Designing a helical minibinder against tRNA-specific adenosine deaminase

This site on tRNA-specific adenosine deaminase poses a problem of mixed chemistry. Acidic and basic side chains lie among amides, hydrophobic groups and exposed backbone, spread over a helix, a strand and loops. A binder has to cover that surface while compensating each polar group for the water it displaces.

Target sequence: MDPFFQVAIEEAQKGLLEGGIPIGSALVVDGKLRSRGHNHRVQKGSAILHAEMHCLEEAGRLTPREYRNSVLYTTLSPCDMCSGTALLYKIPKIVIGENQTFQGPESYLRKRGVELVILDDAECIKLMDNFIAAHPQLWNEDIGVI

Starting binder sequence: QLLKRLRAQLADLEEYLPDLKRKLAAEEKKGGDKDEIARLQRMIANAEFEIAIVRRRIKAREAAERAQ

Backbone model:
Amino acid sequence: MDPFFQVAIEEAQKGLLEGGIPIGSALVVDGKLRSRGHNHRVQKGSAILHAEMHCLEEAGRLTPREYRNSVLYTTLSPCDMCSGTALLYKIPKIVIGENQTFQGPESYLRKRGVELVILDDAECIKLMDNFIAAHPQLWNEDIGVI
Amino acid sequence: QLLKRLRAQLADLEEYLPDLKRKLAAEEKKGGDKDEIARLQRMIANAEFEIAIVRRRIKAREAAERAQ
Repeated sequence: MDPFFQVAIEEAQKGLLEGGIPIGSALVVDGKLRSRGHNHRVQKGSAILHAEMHCLEEAGRLTPREYRNSVLYTTLSPCDMCSGTALLYKIPKIVIGENQTFQGPESYLRKRGVELVILDDAECIKLMDNFIAAHPQLWNEDIGVI
Repeated sequence: QLLKRLRAQLADLEEYLPDLKRKLAAEEKKGGDKDEIARLQRMIANAEFEIAIVRRRIKAREAAERAQ
């Protein structure tokens, strides 16, 4: 397993242990881990701190060259908000654990030239399946359904 | 519905893959940047892998729905 994707999984697991939505992310710049994060809807009462957003906030201000040489790892397909942020800063590649439990605007990302790698990771799928079964209303809030 | 989402996902990928192949062919014809050629080749391989996964999931879901 890619050690950077393992970081994203560890963040998802940490989020779950804190009572939150088990989604994690890691940002790699020039082949080195720059930051990590996880969903904070529950932990901070945040509507916008999805795993990717938390991870990107923790990375601080990158230069255009740093963004161009970055890879965003995330355990679940990114929503419209997170995808828009990746597009804004021209992050060229996103490694996605799974898109079975939720699928964001992957077609749009691809049309904009973003390289997507879908791992179809069984652990990420199980984490989300169990969470959604236990907390369907919380999940629906996080994806703007309710 | 899961089947509807999977079929839409497959349709999107099947539209995307030939576009990638056309871009690769164009880049190769103009003697393009080796890094961009490699990137396009990876993207094609990733799309082909994902198509295989989505097709397998569609067949599995169709079988599950027939068994109900």

Nothing here is measured: a model predicts every structure and every effect on binding.

The binder starts with two helices against the target. On helix 1, R5 hydrogen-bonds to the backbone of target Q100, while Q9, D12 and Y16 rest on target Q103, S107 and R110, respectively. On helix 2, R39 hydrogen-bonds to the backbone of target G113, and R42, E50 and R57 form salt bridges with target E115, R110 and D120. Binder M43 lies against target E115, and binder I53 against target D120.

Each variant is built on, and compared with, the incumbent, meaning the best design so far. Swaps are always in the binder, and residues numbered above 68 are always the target's.

1. Assuming the binder acquires Y to W at position 16, E to P at 50 and R to A at 57, the complex is predicted to be less stable. The binder settles in a different place: W16 meets target I146 instead of R110, P50 meets I132, and A57 has no steady partner. The salt bridges to R110 and D120 are gone, and proline may also distort helix 2. The starting design stays the incumbent.

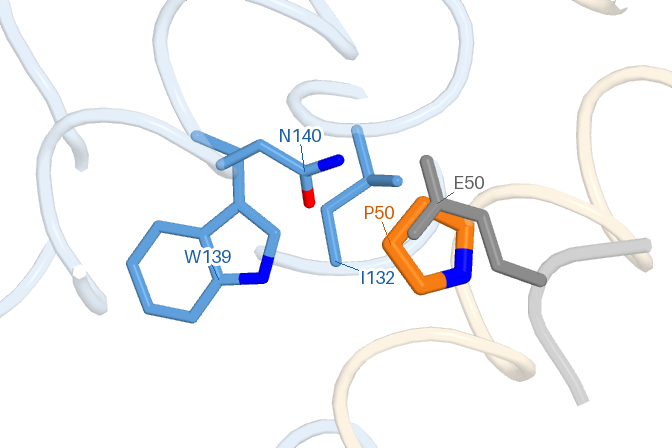
E to P at position 50 near target I132, W139 and N140, with the old binder laid onto the new pose; the old side chain is gray, the new one orange and the target's residues blue. The close-ups each come from a single predicted structure, whose polar contacts are dashed; a bond that most other predictions lack is treated as absent in the text.

2. The form with R to Y at position 5 and R to L at 57 is predicted to perform far worse than the incumbent. No reliable placement emerges, so we can reason only from the old contacts. Both arginines touch target Q100, and leucine cannot replace the charge that R57 offers D120. Either loss could be responsible.

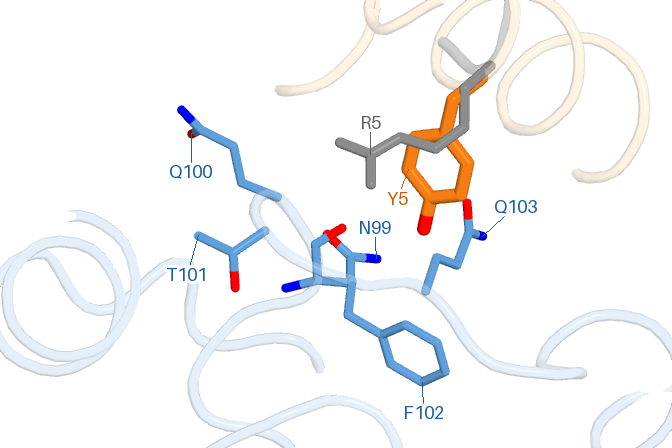
R to Y at position 5, overlaid on the earlier pose beside target N99 through Q103.

3. In the presence of R to I at position 39 and R to K at 42, modelled binding appears greatly diminished. The model cannot place this binder with confidence. Isoleucine has no side-chain donor for the backbone of target G113. Lysine keeps the charge that suits E115, although it is shorter than arginine and offers a different hydrogen-bond geometry.

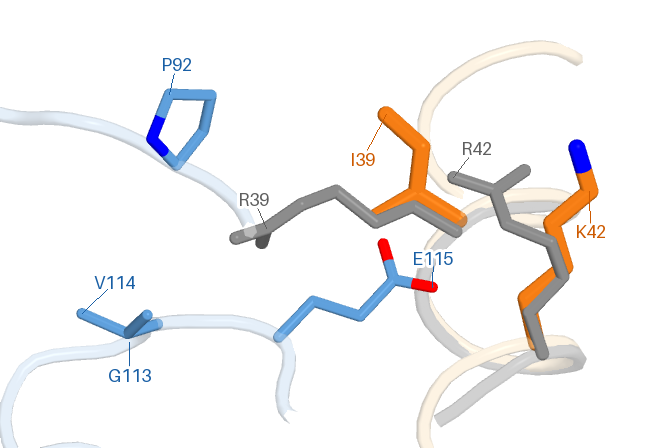
R to I at position 39 and R to K at 42, overlaid on the earlier pose with target P92, G113, V114 and E115.

4. Note on R to H at position 39, R to T at 42 and R to Y at 57: predicted binding goes down sharply. No dependable complex results. All the replacements can hydrogen-bond, but none is reliably positive, so polarity alone may be a poor substitute for salt bridges to target E115 and D120.

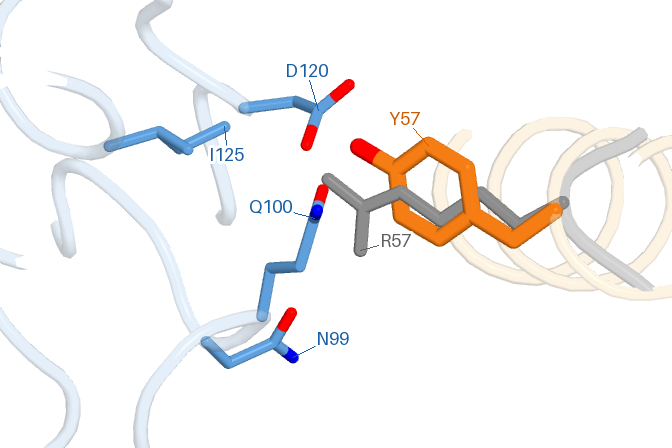
R to Y at position 57, overlaid on the earlier pose among target N99, Q100, D120 and I125.

5. Combining R to Y at position 5 with L to K at 13 strongly disfavors predicted binding. The binder's position becomes uncertain. Tyrosine may miss the bond that R5 makes to the backbone of target Q100. L13 only grazes target R110, and lysine there could bring like charges together.

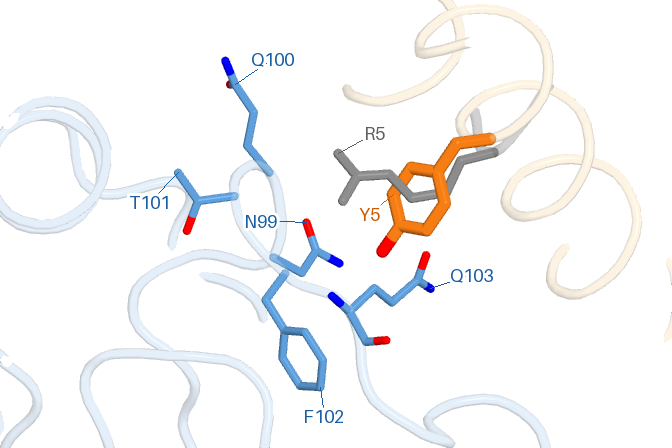
R to Y at position 5, superimposed on the earlier pose near target N99, Q100, T101, F102 and Q103.

6. With K to R at position 23, E to D at 50 and K to R at 59, the complex is expected to be more stable. Positions 23 and 59 have no steady target contact before or after. D50 keeps the salt bridge to target R110 and the packing on I118, but the shorter acid no longer crowds the negative E106. Reduced repulsion is a plausible explanation, though it is not tested alone. All three swaps enter the new incumbent.

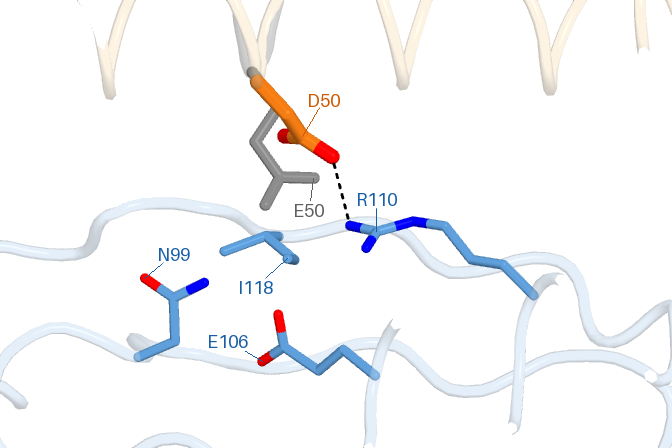
E to D at position 50, with target N99, E106, R110 and I118.

7. Against the target, the form with L to F at position 13 and R to I at 39 is computed to fall far below the incumbent. It finds no convincing fit. In the incumbent, R39 hydrogen-bonds to the backbone of target P92 and G113 and forms a salt bridge with E115. Isoleucine can do neither, and phenylalanine may be too bulky beside target R110.

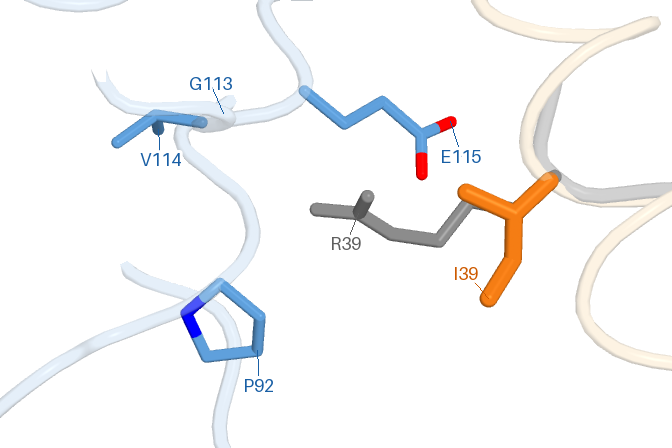
R to I at position 39, overlaid on the earlier pose with target P92, G113, V114 and E115.

8. Given Y to V at position 16 and R to L at 39, predicted binding appears much weaker. The docking is unresolved. Valine probably cannot cover target R110 as the tyrosine ring does, and leucine strips position 39 of its charge and hydrogen-bond donors.

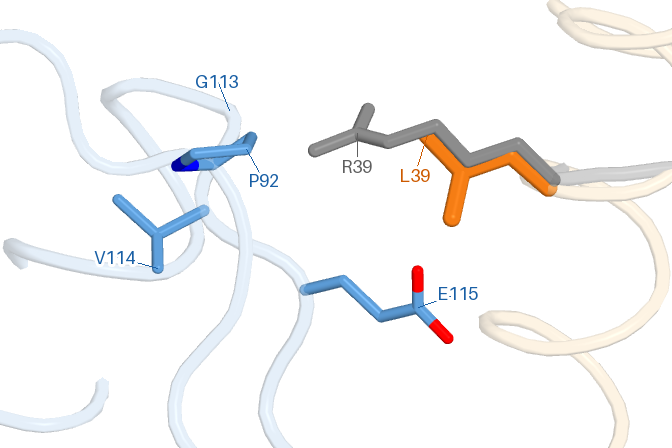
R to L at position 39, superimposed on the earlier pose near target P92, G113, V114 and E115.

9. For R to N at position 39 and R to L at 57, expected binding drops steeply. No trustworthy arrangement is found. Asparagine can donate hydrogen bonds, but is neutral and perhaps too short for the backbone that R39 reaches. Leucine forfeits the incumbent's hydrogen bonds to target N99 and Q100, along with its salt bridge to D120.

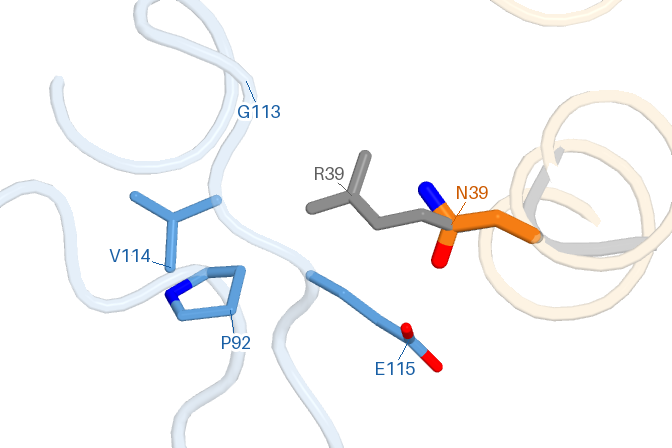
R to N at position 39, laid onto the earlier pose beside target P92, G113, V114 and E115.

10. Together, R to Y at position 5, L to I at 13 and R to A at 39 heavily disfavor modelled binding. The binder has no well-defined seat. Isoleucine is a modest change beside target R110, so the likelier causes are the lost arginines, which bond to target backbone at Q100 and at P92 and G113.

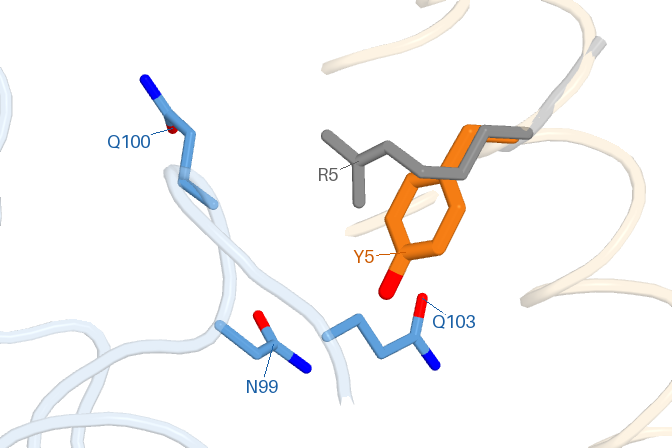
R to Y at position 5, laid onto the earlier pose with target N99, Q100 and Q103.

11. If the binder takes D to A at position 12 and Y to W at 16, the predicted complex is far less stable. Its geometry cannot be assigned with confidence. Alanine offers less surface to target S107, and tryptophan may not fit where tyrosine lies on R110. Since helix 2 is unchanged, the result suggests that this patch of helix 1 matters too.

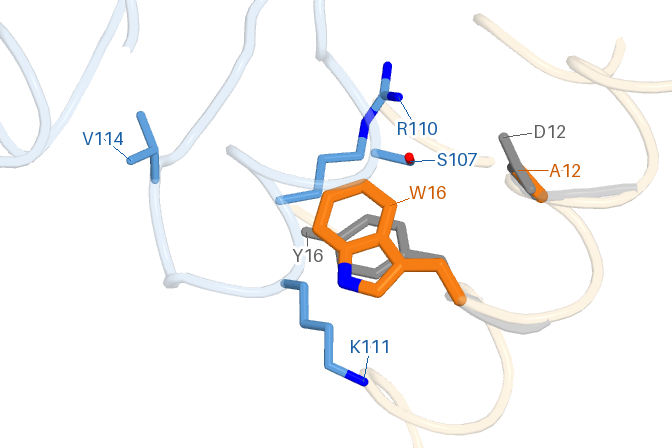
Y to W at position 16 and D to A at 12, overlaid on the earlier pose with target S107, R110, K111 and V114.

12. The form with K to R at position 4 and F to N at 49 is predicted to perform better than the incumbent. Position 4 has no steady target contact either way, and N49 merely brushes target I118, as F49 does. Binder R57 even loses its hydrogen bond to target Q100. These contacts do not explain the gain. Both swaps are carried forward.

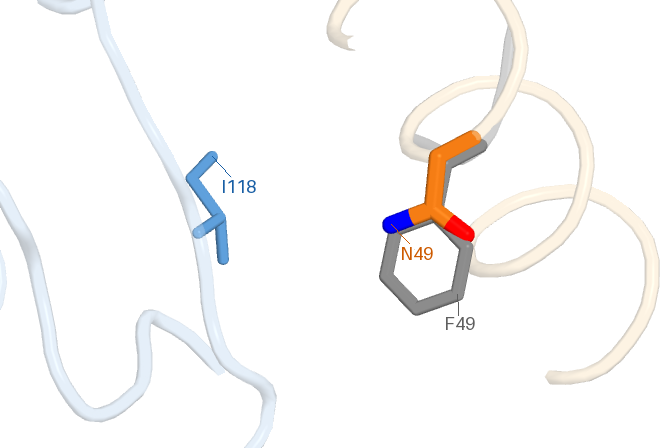
F to N at position 49, beside target I118.

13. In the presence of Q to M at position 9 and I to T at 53, computed binding appears diminished. M9 still lies against target Q103, although it lacks an amide to pair with it. T53 scarcely reaches target D120, on which the larger isoleucine packs. Looser packing may account for the decline, and the incumbent stands.

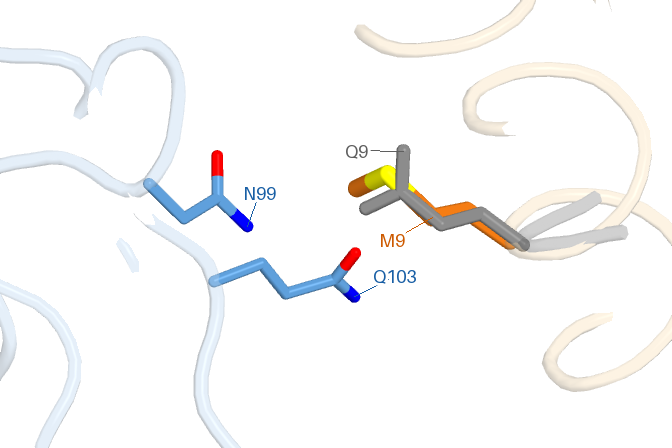
Q to M at position 9, with target N99 and Q103.

14. Note on M to L at position 43 and D to A at 50: predicted binding goes up. L43 packs on target E115 as methionine does, while A50 gives up the salt bridge to R110 and the packing on I118.

The neighbors rearrange. Binder N46 trades a hydrogen bond with the backbone of target L116 for one with E115, N49 bonds to the backbone of I118, and I53 gains packing on I118. Binder R39 lets go of target P92, and R42 no longer sits close to the like-charged K93. Perhaps the small, helix-favoring alanine lets helix 2 sit better, though leucine may contribute. This variant becomes the incumbent.

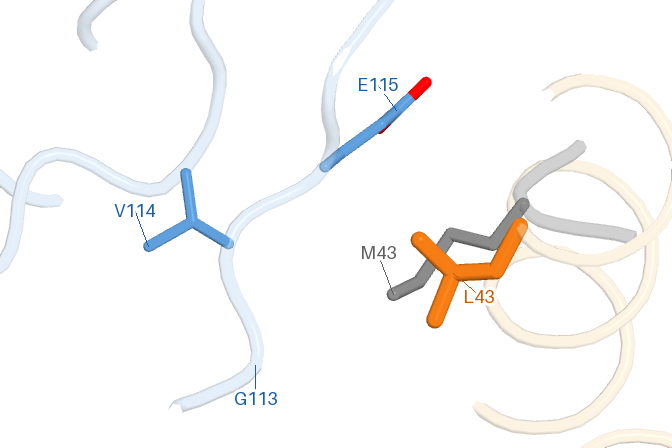
M to L at position 43, with target G113, V114 and E115.

15. Introducing D to E at position 12 and L to K at 43 strongly disfavors predicted binding. No credible binding mode remains. Glutamate adds length against target S107. Lysine might seem suited to target E115, but binder R42 already supplies a positive partner there. The old contacts leave the size of this loss unexplained.

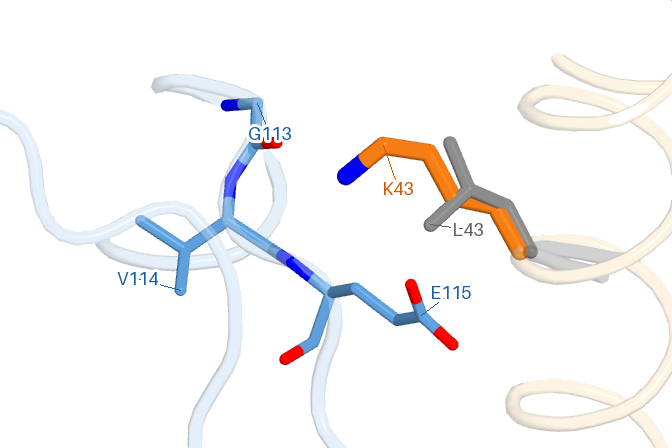
L to K at position 43, overlaid on the earlier pose near target G113, V114 and E115.

16. Assuming I to L at position 53 and R to M at 57, the complex is expected to be much less stable. The model settles on no firm placement. Methionine mimics arginine's long stem but lacks the charged tip that engages target N99 and D120. Leucine branches differently from isoleucine and may fit less well over target I118 and D120.

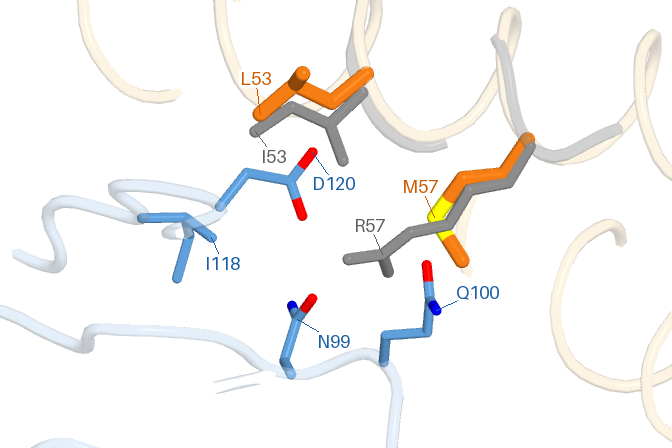
R to M at position 57 and I to L at 53, laid onto the earlier pose with target N99, Q100, I118 and D120.

17. The form with L to H at position 43, N to H at 49 and R to Q at 57 is predicted to fare far worse than the incumbent. Its orientation on the target is in doubt. The histidines may disturb the packing on target E115 and the bond to the backbone of I118. Glutamine could still hydrogen-bond to N99, but cannot form a salt bridge with D120.

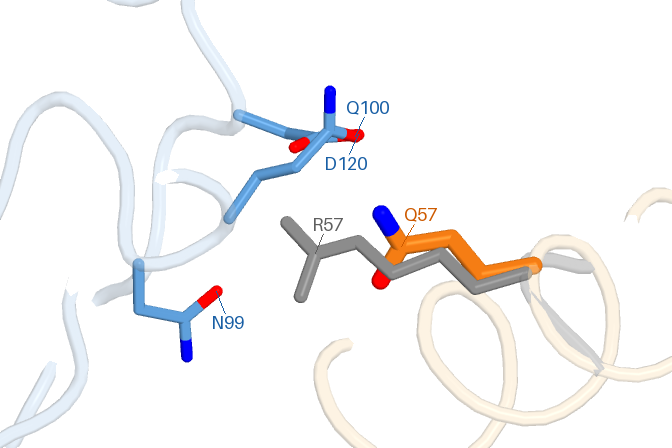
R to Q at position 57, superimposed on the earlier pose among target N99, Q100 and D120.

The best design overall is variant 14, predicted to bind far better than the start, with a confidently modelled interface. It carries K to R at positions 4, 23 and 59, M to L at 43, F to N at 49 and, by way of D, E to A at 50.

Final binder sequence: QLLRRLRAQLADLEEYLPDLKRRLAAEEKKGGDKDEIARLQRLIANAENAIAIVRRRIRAREAAERAQ

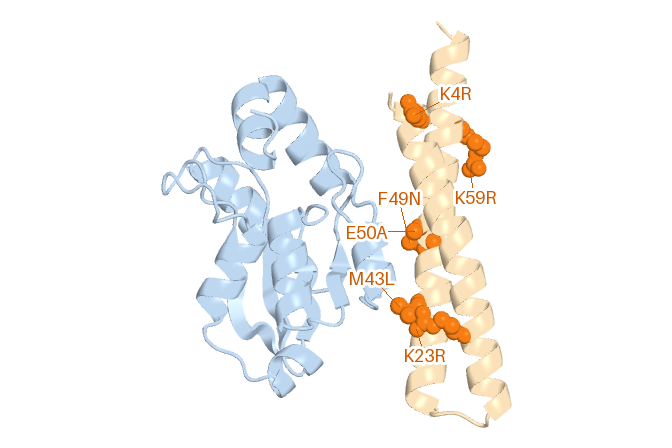
The whole final complex, with the target pale blue, the binder pale orange and side chains that differ from the start as orange spheres.

What does this target want? On helix 2, the predictions favor arginine at 42 for target E115, and at 57 for D120 and the neighboring N99 and Q100. Between them they favor aliphatic packing, L43 on target E115 and I53 on I118 and D120, and short amides, N46 bonding to E115 and N49 to the backbone of I118. Position 50 does best with alanine, so its salt bridge appears dispensable. On helix 1, they favor an amide at 9 for target Q103, aspartate at 12 against S107, and L13 and Y16 covering R110.

The predictions argue against neutral replacements for R57, proline within helix 2, a smaller side chain at 53, and replacing Y16 with valine or tryptophan. They also favor keeping R5 and R39: neither is among the final design's main contacts, yet every variant replacing one fares far worse. Because every swap comes with at least one other, each of these preferences is an inference from combinations.